# Side-chain replacements in a nanobody designed against UPF0102 protein AN477_22195

The target was UPF0102 protein AN477_22195 from Alicyclobacillus: MNDRQLLGRAGEEFVERYLGSCLGWNIVSRNWRCAAGELDLVAIEHECLVIVEVRTRRGIETGRAVEAVDRKKLRQLYRVIPFFLAAFQSLSQLPLRLDVVALHIEHWTVQELTHVRNALILDLLYS

The starting nanobody, numbered sequentially along its chain, was: QVQLVESGGGLVQPGRSLRLSCAASGYTISNDEVAWYRQAPGKQRELVASITSLGLTLYADSVKGRFTISRDNGKNTVYLQMNSLKPEDTAVYYCNVYRLQYWGQGTQVTVSS

Predicted starting complex, target first:
Amino acid sequence: MNDRQLLGRAGEEFVERYLGSCLGWNIVSRNWRCAAGELDLVAIEHECLVIVEVRTRRGIETGRAVEAVDRKKLRQLYRVIPFFLAAFQSLSQLPLRLDVVALHIEHWTVQELTHVRNALILDLLYS
Amino acid sequence: QVQLVESGGGLVQPGRSLRLSCAASGYTISNDEVAWYRQAPGKQRELVASITSLGLTLYADSVKGRFTISRDNGKNTVYLQMNSLKPEDTAVYYCNVYRLQYWGQGTQVTVSS
Repeated sequence: MNDRQLLGRAGEEFVERYLGSCLGWNIVSRNWRCAAGELDLVAIEHECLVIVEVRTRRGIETGRAVEAVDRKKLRQLYRVIPFFLAAFQSLSQLPLRLDVVALHIEHWTVQELTHVRNALILDLLYS
Repeated sequence: QVQLVESGGGLVQPGRSLRLSCAASGYTISNDEVAWYRQAPGKQRELVASITSLGLTLYADSVKGRFTISRDNGKNTVYLQMNSLKPEDTAVYYCNVYRLQYWGQGTQVTVSS
């Protein structure tokens, strides 16, 4: 497993703790997979089902961490979400939202966390 | 039976160092996220530092550069090295293993001249 894959896994682990311990969200699943793709994290905040896309970056790059979801990723999520809801039918009635949590990491230490709530709607409005 | 035991607290003068330990028994913590929290009298519990199973760390702004979290999987223990201690670091320090939702009993750190 290469260094980028390890960092991505560590980032997802970190974000799960951020959501569960810092925000008090109920973590429903992690790294959930189906034939159509995968979901990094799924959680519940105050009766809202939240799909959480985790992004990690190293070093100082121009621009900010990617906080929006591009069209390709959106299409993948639209294909995966119905499979998830079929597997978790008790949750299918909840309002659904997409969030992005972006981590800036240097020397295996998180330097900055950016949490973009409801990232799906922003992309849909401007695509 | 799962237990978490924090140790290493004490009374120290400003500028000195302490090393806290969180030792687990009945559960292998090497595959889990562990965090140190602290709670001062009259204040809410706050995150001090965390370490994921793969070694990714986070520090509160107030302790960056002074505290270091580490793990020794062979001893099933997580440490918090606290250097350059200040009076505002006075608190009860707790370790938490995320997936167990277990808290230790806490260890008192008092920094006073």

All structures and binding outcomes here were computed, and none was checked by experiment.

Design 1. Phenylalanine in place of both Leu56 and Leu58, in the binder's CDR2, was predicted to be unfavorable for binding. Leu56 had nestled among the target's Ala10, Phe14, Ile105, Trp108, Thr109 and Val110. Its replacement reached target Leu7 but lost Phe14, Thr109 and Val110, while position 58 kept its partners. The flat ring may have fitted Leu56's niche poorly, though neither replacement was tested alone. The starting design remained the baseline.

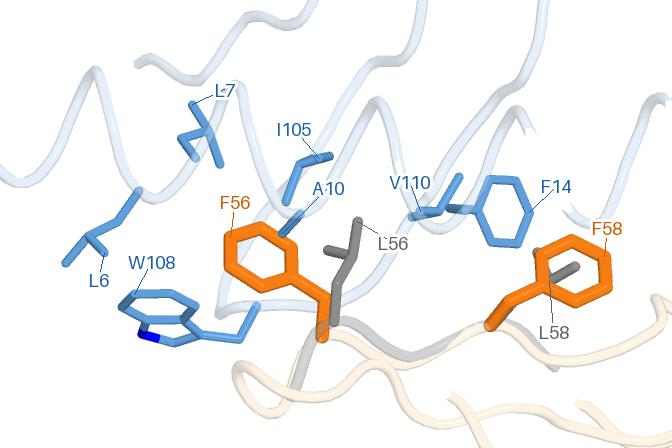
Phenylalanines at 56 and 58 near target Ala10, Phe14, Trp108 and Val110, with old side chains gray, new ones orange and target residues blue. These views use one predicted model apiece and draw its polar contacts as dashes; the discussion ignores those that don't recur across predictions.

Design 2. With tyrosine in place of Ala35 in CDR1 and glutamine in place of Leu58, predicted engagement with the target was severely impaired. Ala35 had made no lasting contact, while Leu58 had rested on target Phe14 and Val110. The variant could not be placed reliably on the target, so the cause stayed open.

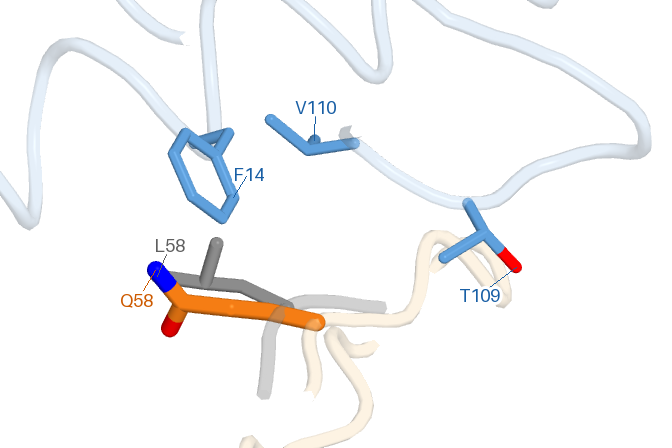
Glutamine in place of Leu58, with target Phe14, Thr109 and Val110.

Design 3. Tryptophan in place of Glu33 in CDR1 probably left the modelled binder holding the target far less tightly. Glu33 had lain against target Glu13 and Arg17 and hydrogen-bonded to the backbone of Phe14. Tryptophan removed a negative charge from beside Glu13, yet no dependable complex emerged, suggesting that the ring was too bulky there.

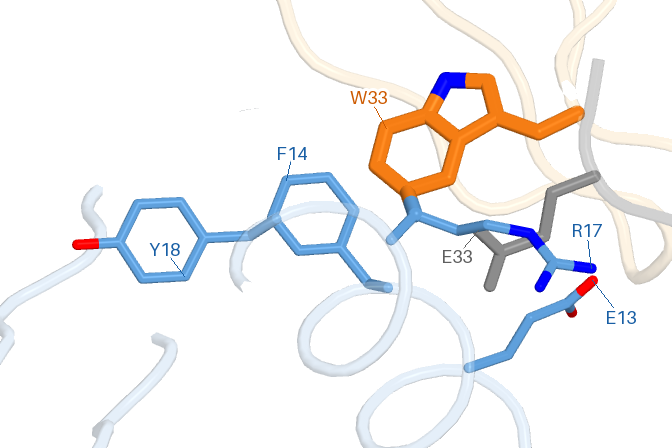
Tryptophan in place of Glu33, with target Glu13, Phe14 and Arg17.

Design 4. Swapping in lysine in place of Leu54 in CDR2 and alanine in place of Tyr98 in CDR3 gave a much weaker predicted binder. Leu54 had touched target Arg9 and Ala10, and Tyr98 had covered Glu16 and Arg17 while hydrogen-bonding to Glu16's backbone. The new binding position was uncertain. Either a positive charge near Arg9 or the missing ring could have been responsible.

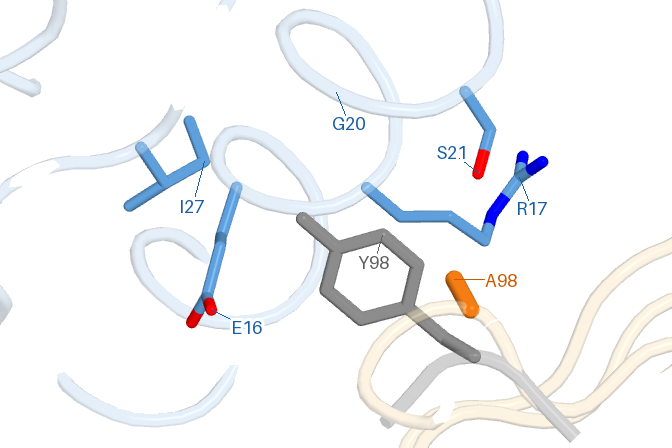
Alanine in place of Tyr98, with target Glu16, Arg17 and Ser21.

Design 5. The variant with phenylalanine in place of Asn31 in CDR1 showed reduced predicted binding. Asn31 had only grazed target Glu13, and the ring found no steady partner. Binder Tyr37 gained a hydrogen bond to target Arg17, and binder Glu33 no longer sat close to the like charge of Glu13, so the contacts did not explain the decline.

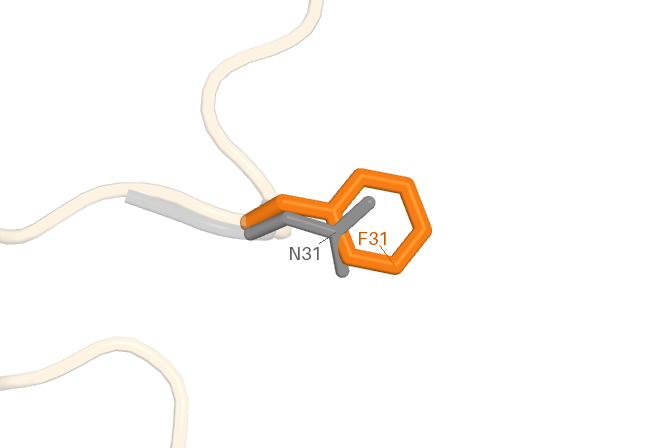
Phenylalanine in place of Asn31, with no target residue near enough to draw.

Design 6. Tyrosine in place of Asn31, isoleucine in place of Val34 and lysine in place of Arg99 were together predicted to be highly unfavorable. Position 31 still only brushed the target, and position 34 stayed out of contact. In CDR3, Arg99 had formed a salt bridge with target Glu16, despite the nearby positive Arg30, whereas lysine held no stable contact. Losing that bridge plausibly contributed: lysine keeps the charge but lacks arginine's broad hydrogen-bonding head.

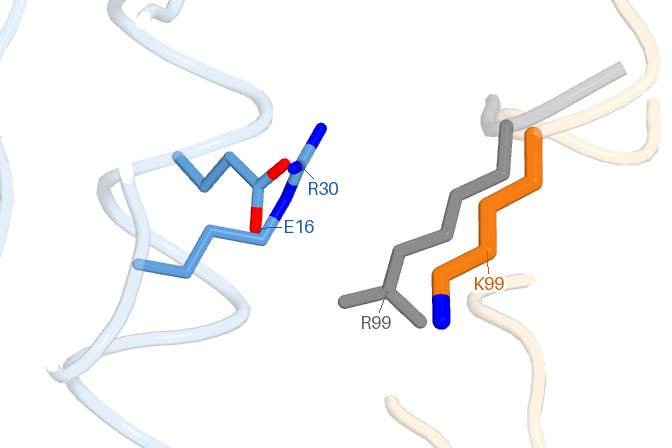
Lysine in place of Arg99, with target Glu16 and Arg30.

Design 7. When the binder took on valine in place of Leu58 and histidine in place of Tyr59, both in CDR2, its predicted engagement was enhanced. Valine kept leucine's contacts with target Phe14 and Val110, while histidine only skimmed Thr109, on which tyrosine had rested. A shorter side chain evidently sufficed at 58, but the contacts did not account for the gain. This design became the baseline.

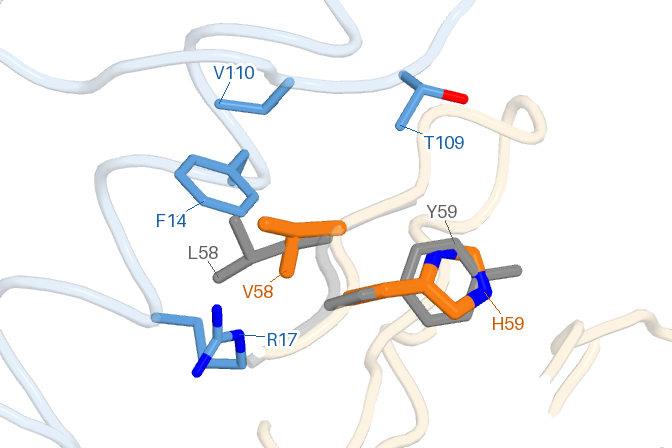
Valine at 58 and histidine at 59, with target Phe14, Thr109 and Val110.

Design 8. Glutamine in place of Glu33, methionine in place of Thr52 and alanine in place of Tyr98 probably left the modelled binder attached far less tightly. In the baseline, Glu33 had a salt bridge with target Arg17, Thr52 in CDR2 leaned on Glu13 and Phe14, and Tyr98 spanned Glu16, Arg17 and Ser21. With all these positions altered and no trustworthy complex, no single cause stood out.

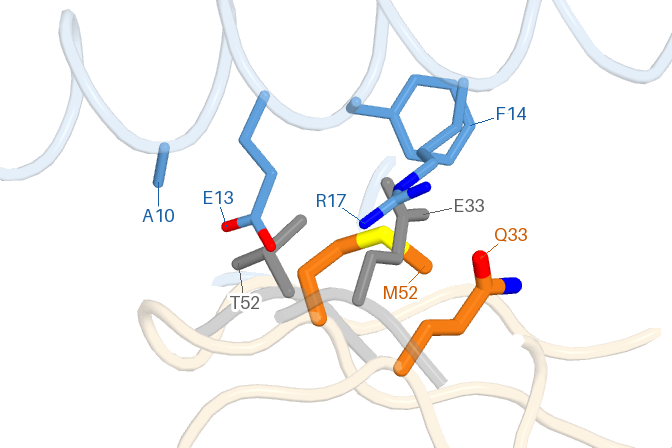
Methionine at 52 and glutamine at 33, with target Glu13, Phe14 and Arg17.

Design 9. With methionine in place of Leu56, the nanobody ended up a much weaker predicted binder. Leucine had bridged the target's helix at Ala10 and Phe14 and the stretch from Ile105 to Val110. Methionine is also hydrophobic, yet the model found no convincing placement, suggesting that this niche depended on leucine's compact, branched shape.

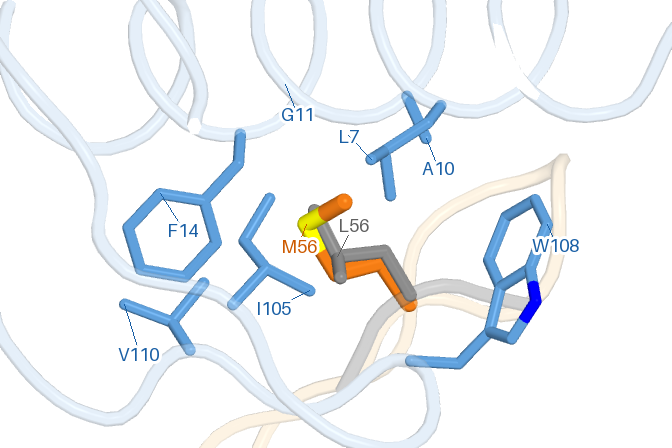
Methionine in place of Leu56, with target Ala10, Phe14, Ile105, Trp108 and Val110.

Design 10. The variant with histidine in place of Ser53 and tryptophan in place of both Leu54 and Leu56 showed greatly reduced predicted binding. Ser53 had hydrogen-bonded to target Glu13 through side chain and backbone, Leu54 had touched target Leu6, Arg9 and Ala10, and Leu56 had filled its niche. The complex became uncertain, perhaps because so much added bulk crowded CDR2.

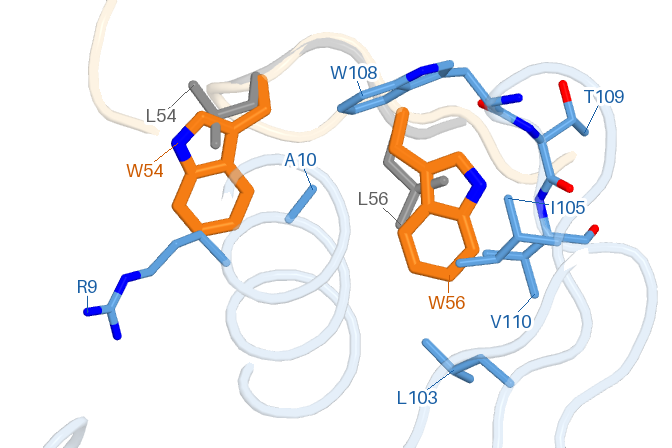
Tryptophans at 54 and 56, overlaid on the baseline's pose, with target Arg9, Ala10 and Trp108.

Design 11. Alanine in place of Ser53 with phenylalanine in place of Tyr98 was predicted to be very unfavorable. Each replacement removed a hydroxyl from a residue that had hydrogen-bonded to the target, at Glu13 and the Glu16 backbone respectively. No reliable binding position remained, hinting that at least one of those hydroxyls mattered.

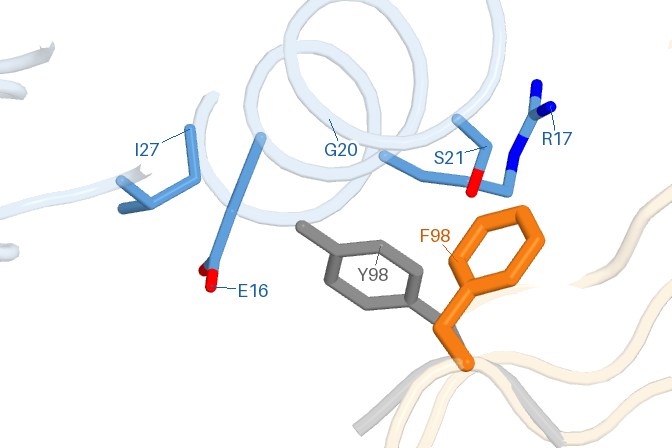
Phenylalanine in place of Tyr98, overlaid on the baseline's pose, with target Glu16, Arg17 and Ser21.

Design 12. With aspartate in place of Val58, tyrosine in place of His59 and asparagine in place of Gln101, predicted engagement was enhanced. Aspartate still lay against target Phe14 and Val110, so position 58 did not have to be hydrophobic. The restored tyrosine settled back onto Thr109, and position 101 in CDR3 made no regular contact before or after. The gain could not be assigned to one replacement, and all three entered the new baseline.

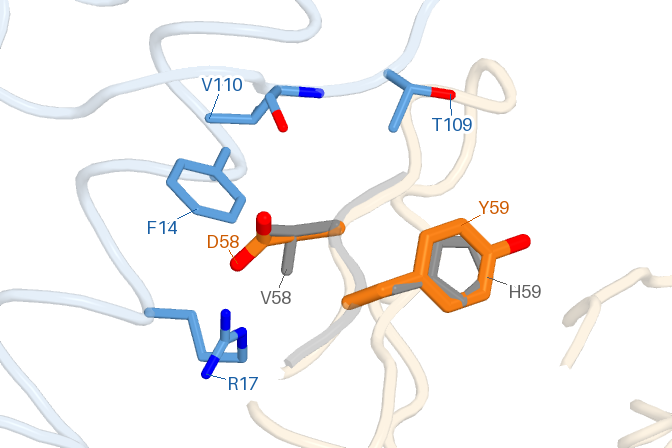
Aspartate at 58 and tyrosine at 59, with target Phe14, Arg17, Thr109 and Val110.

Design 13. Aspartate in place of Tyr98 probably left the modelled binder gripping the target far less tightly. Aspartate still touched target Arg17 and gained a hydrogen bond to Ser21, but lost both the packing on Glu16 and the bond to its backbone. A short acid seemed a poor substitute for a hydroxyl-bearing ring, especially near a negative residue.

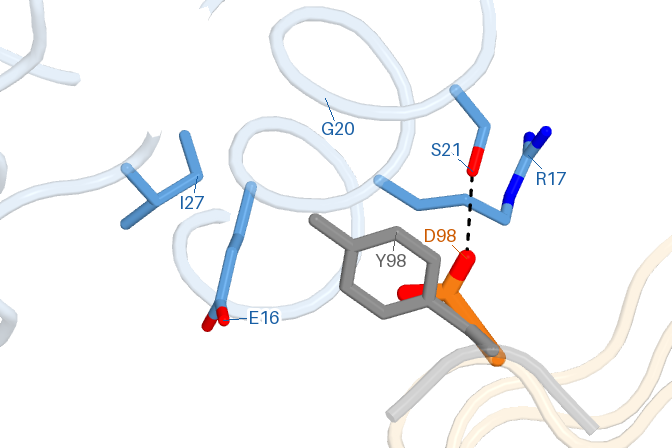
Aspartate in place of Tyr98, with target Glu16, Arg17 and Ser21.

Design 14. Introducing tyrosine in place of Glu33, lysine in place of Tyr98 and leucine in place of Arg99 produced a much weaker predicted binder. The replacements removed the side chains that had formed salt bridges with target Arg17 and Glu16, along with the ring covering both. The model could not settle on a complex, leaving their separate effects unknown.

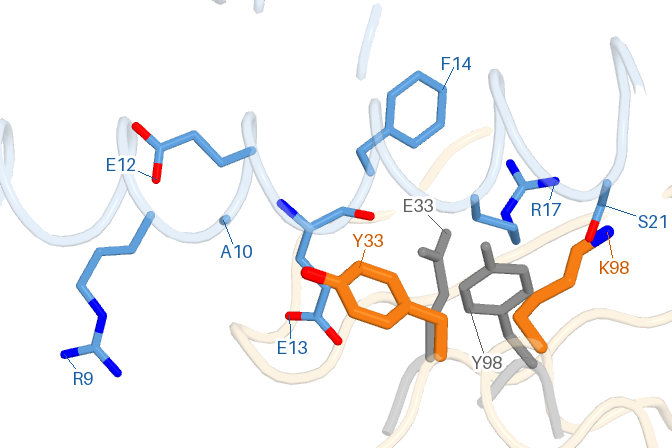
Tyrosine at 33 and lysine at 98, overlaid on the baseline's pose, with target Glu13, Phe14, Arg17 and Ser21.

Design 15. The variant with histidine in place of Thr52 showed reduced predicted binding. Histidine gained a hydrogen bond to target Glu13 and touched Ala10, but gave up threonine's contact with Phe14. Binder Ser53 also lost its backbone bond to Glu13, and binder Glu33 stopped packing there. The larger side chain apparently made its new bond at its neighbors' expense.

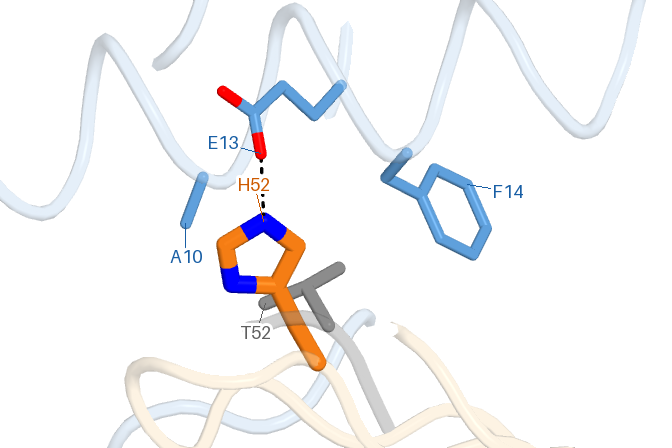
Histidine in place of Thr52, with target Ala10, Glu13 and Phe14.

Design 16. Histidine in place of Ser53, phenylalanine in place of Asp58 and alanine in place of Tyr59 were jointly predicted to be unfavorable. Histidine kept a side-chain bond to target Glu13 but not the backbone one. Phenylalanine retained aspartate's partners, and alanine fell short of target Thr109. Binder Leu56 also lost target Phe14, and binder Thr57 lost a bond to Trp108, suggesting that CDR2 sat less snugly despite new contacts elsewhere.

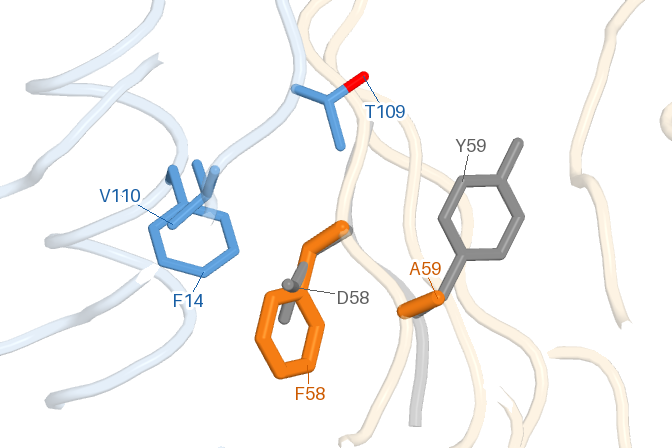
Phenylalanine at 58 and alanine at 59, with target Phe14, Thr109 and Val110.

Design 17. When the binder took on alanine in place of Thr52, leucine in place of Thr57 and tyrosine in place of Asp58, its predicted engagement was impaired. Alanine kept target Glu13 but lost Phe14, and tyrosine touched the same residues as aspartate. Leucine preserved the backbone pairing with target Trp108 and Val110 but, having no hydroxyl, lost threonine's side-chain bonds to Thr109 and the Trp108 backbone. Those losses may have outweighed its new packing on Thr109.

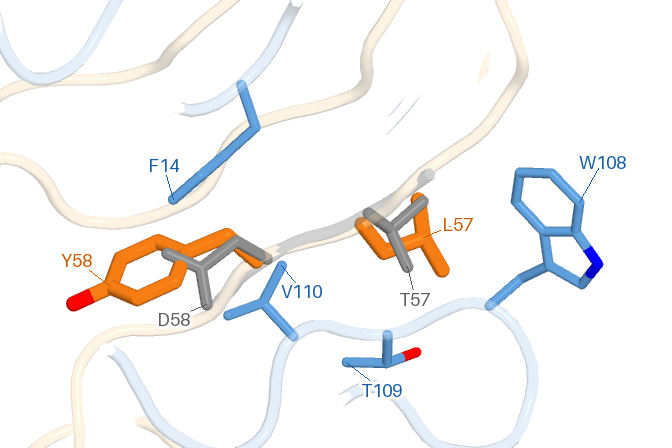
Leucine at 57 and tyrosine at 58, with target Phe14, Trp108, Thr109 and Val110.

Design 18. Aspartate in place of Glu33, tyrosine in place of Leu56 and leucine in place of Asp58 probably left the modelled binder holding on far less tightly. No credible complex was obtained. Leucine at 58 had been tolerated in the starting design, so suspicion fell more on the ring in Leu56's niche or the shorter acid near target Glu13.

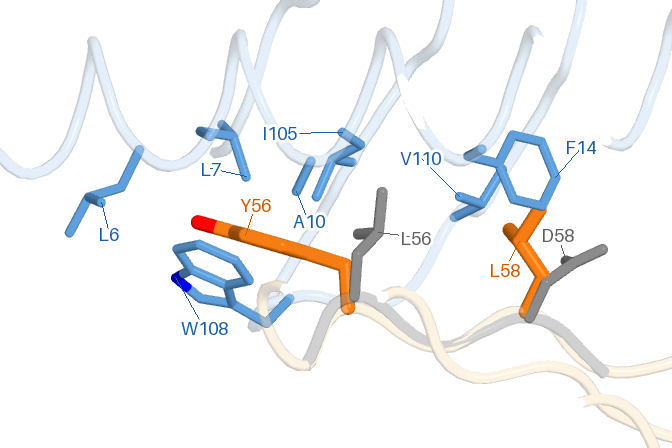
Tyrosine at 56 and leucine at 58, overlaid on the baseline's pose, with target Ala10, Phe14, Trp108 and Val110.

Design 19. With serine in place of Glu33, the nanobody ended up a stronger predicted binder. Glutamate had formed a salt bridge with target Arg17 but also held a negative charge beside Glu13. Serine gave up the bridge, kept the backbone bond to Glu13 and added a side-chain bond to it, while binder Leu47 came to rest on Arg17. Trading repulsion for a hydrogen bond likely helped, and the earlier tryptophan result suggested that small size mattered too. This design became the baseline.

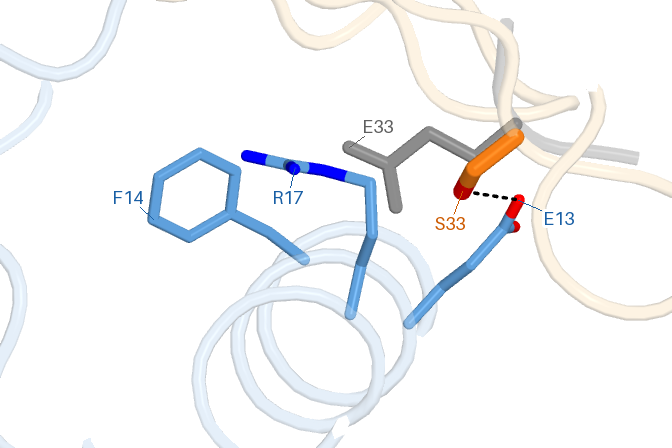
Serine in place of Glu33, with target Glu13, Phe14 and Arg17.

Design 19 was the best overall, with a confidently modelled interface and far better predicted binding than the start. It carried serine in place of Glu33, aspartate in place of Leu58 and asparagine in place of Gln101: QVQLVESGGGLVQPGRSLRLSCAASGYTISNDSVAWYRQAPGKQRELVASITSLGLTDYADSVKGRFTISRDNGKNTVYLQMNSLKPEDTAVYYCNVYRLNYWGQGTQVTVSS

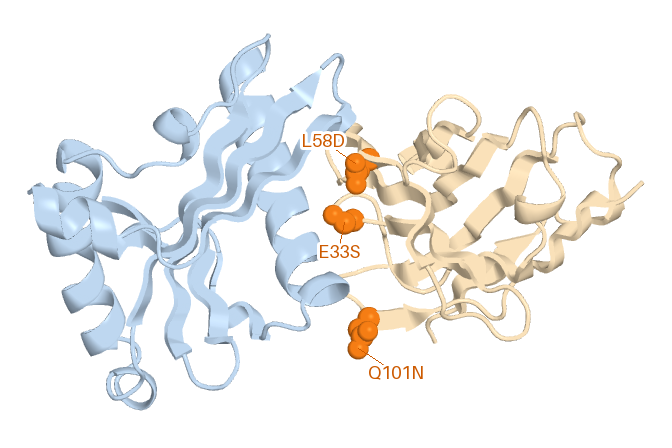
The final complex, with the target pale blue, the binder pale orange and side chains that differ from the start as orange spheres.

The predictions favored small, uncharged hydrogen-bond donors facing target Glu13, supplied by binder Ser33 and Ser53, with Thr52 resting on Glu13 and Phe14. They favored leucine at binder position 56, between the target's helix and its Ile105 to Val110 stretch, flanked by Leu54 on the helix and Thr57 bonding to Trp108, Thr109 and Val110. The leading designs had a short side chain at 58 and, in the end, tyrosine at 59, although neither was tested alone.

Around target Glu16 and Arg17, the models favored binder Tyr98 for its ring and hydroxyl and Arg99 for its salt bridge, while binder Tyr37, Leu47 and Ser50 also met Arg17. They argued against an acid or a bulky ring at 33, rings at 31, 52 or 56, and giving up Leu56 or Tyr98, even for a chemically similar residue.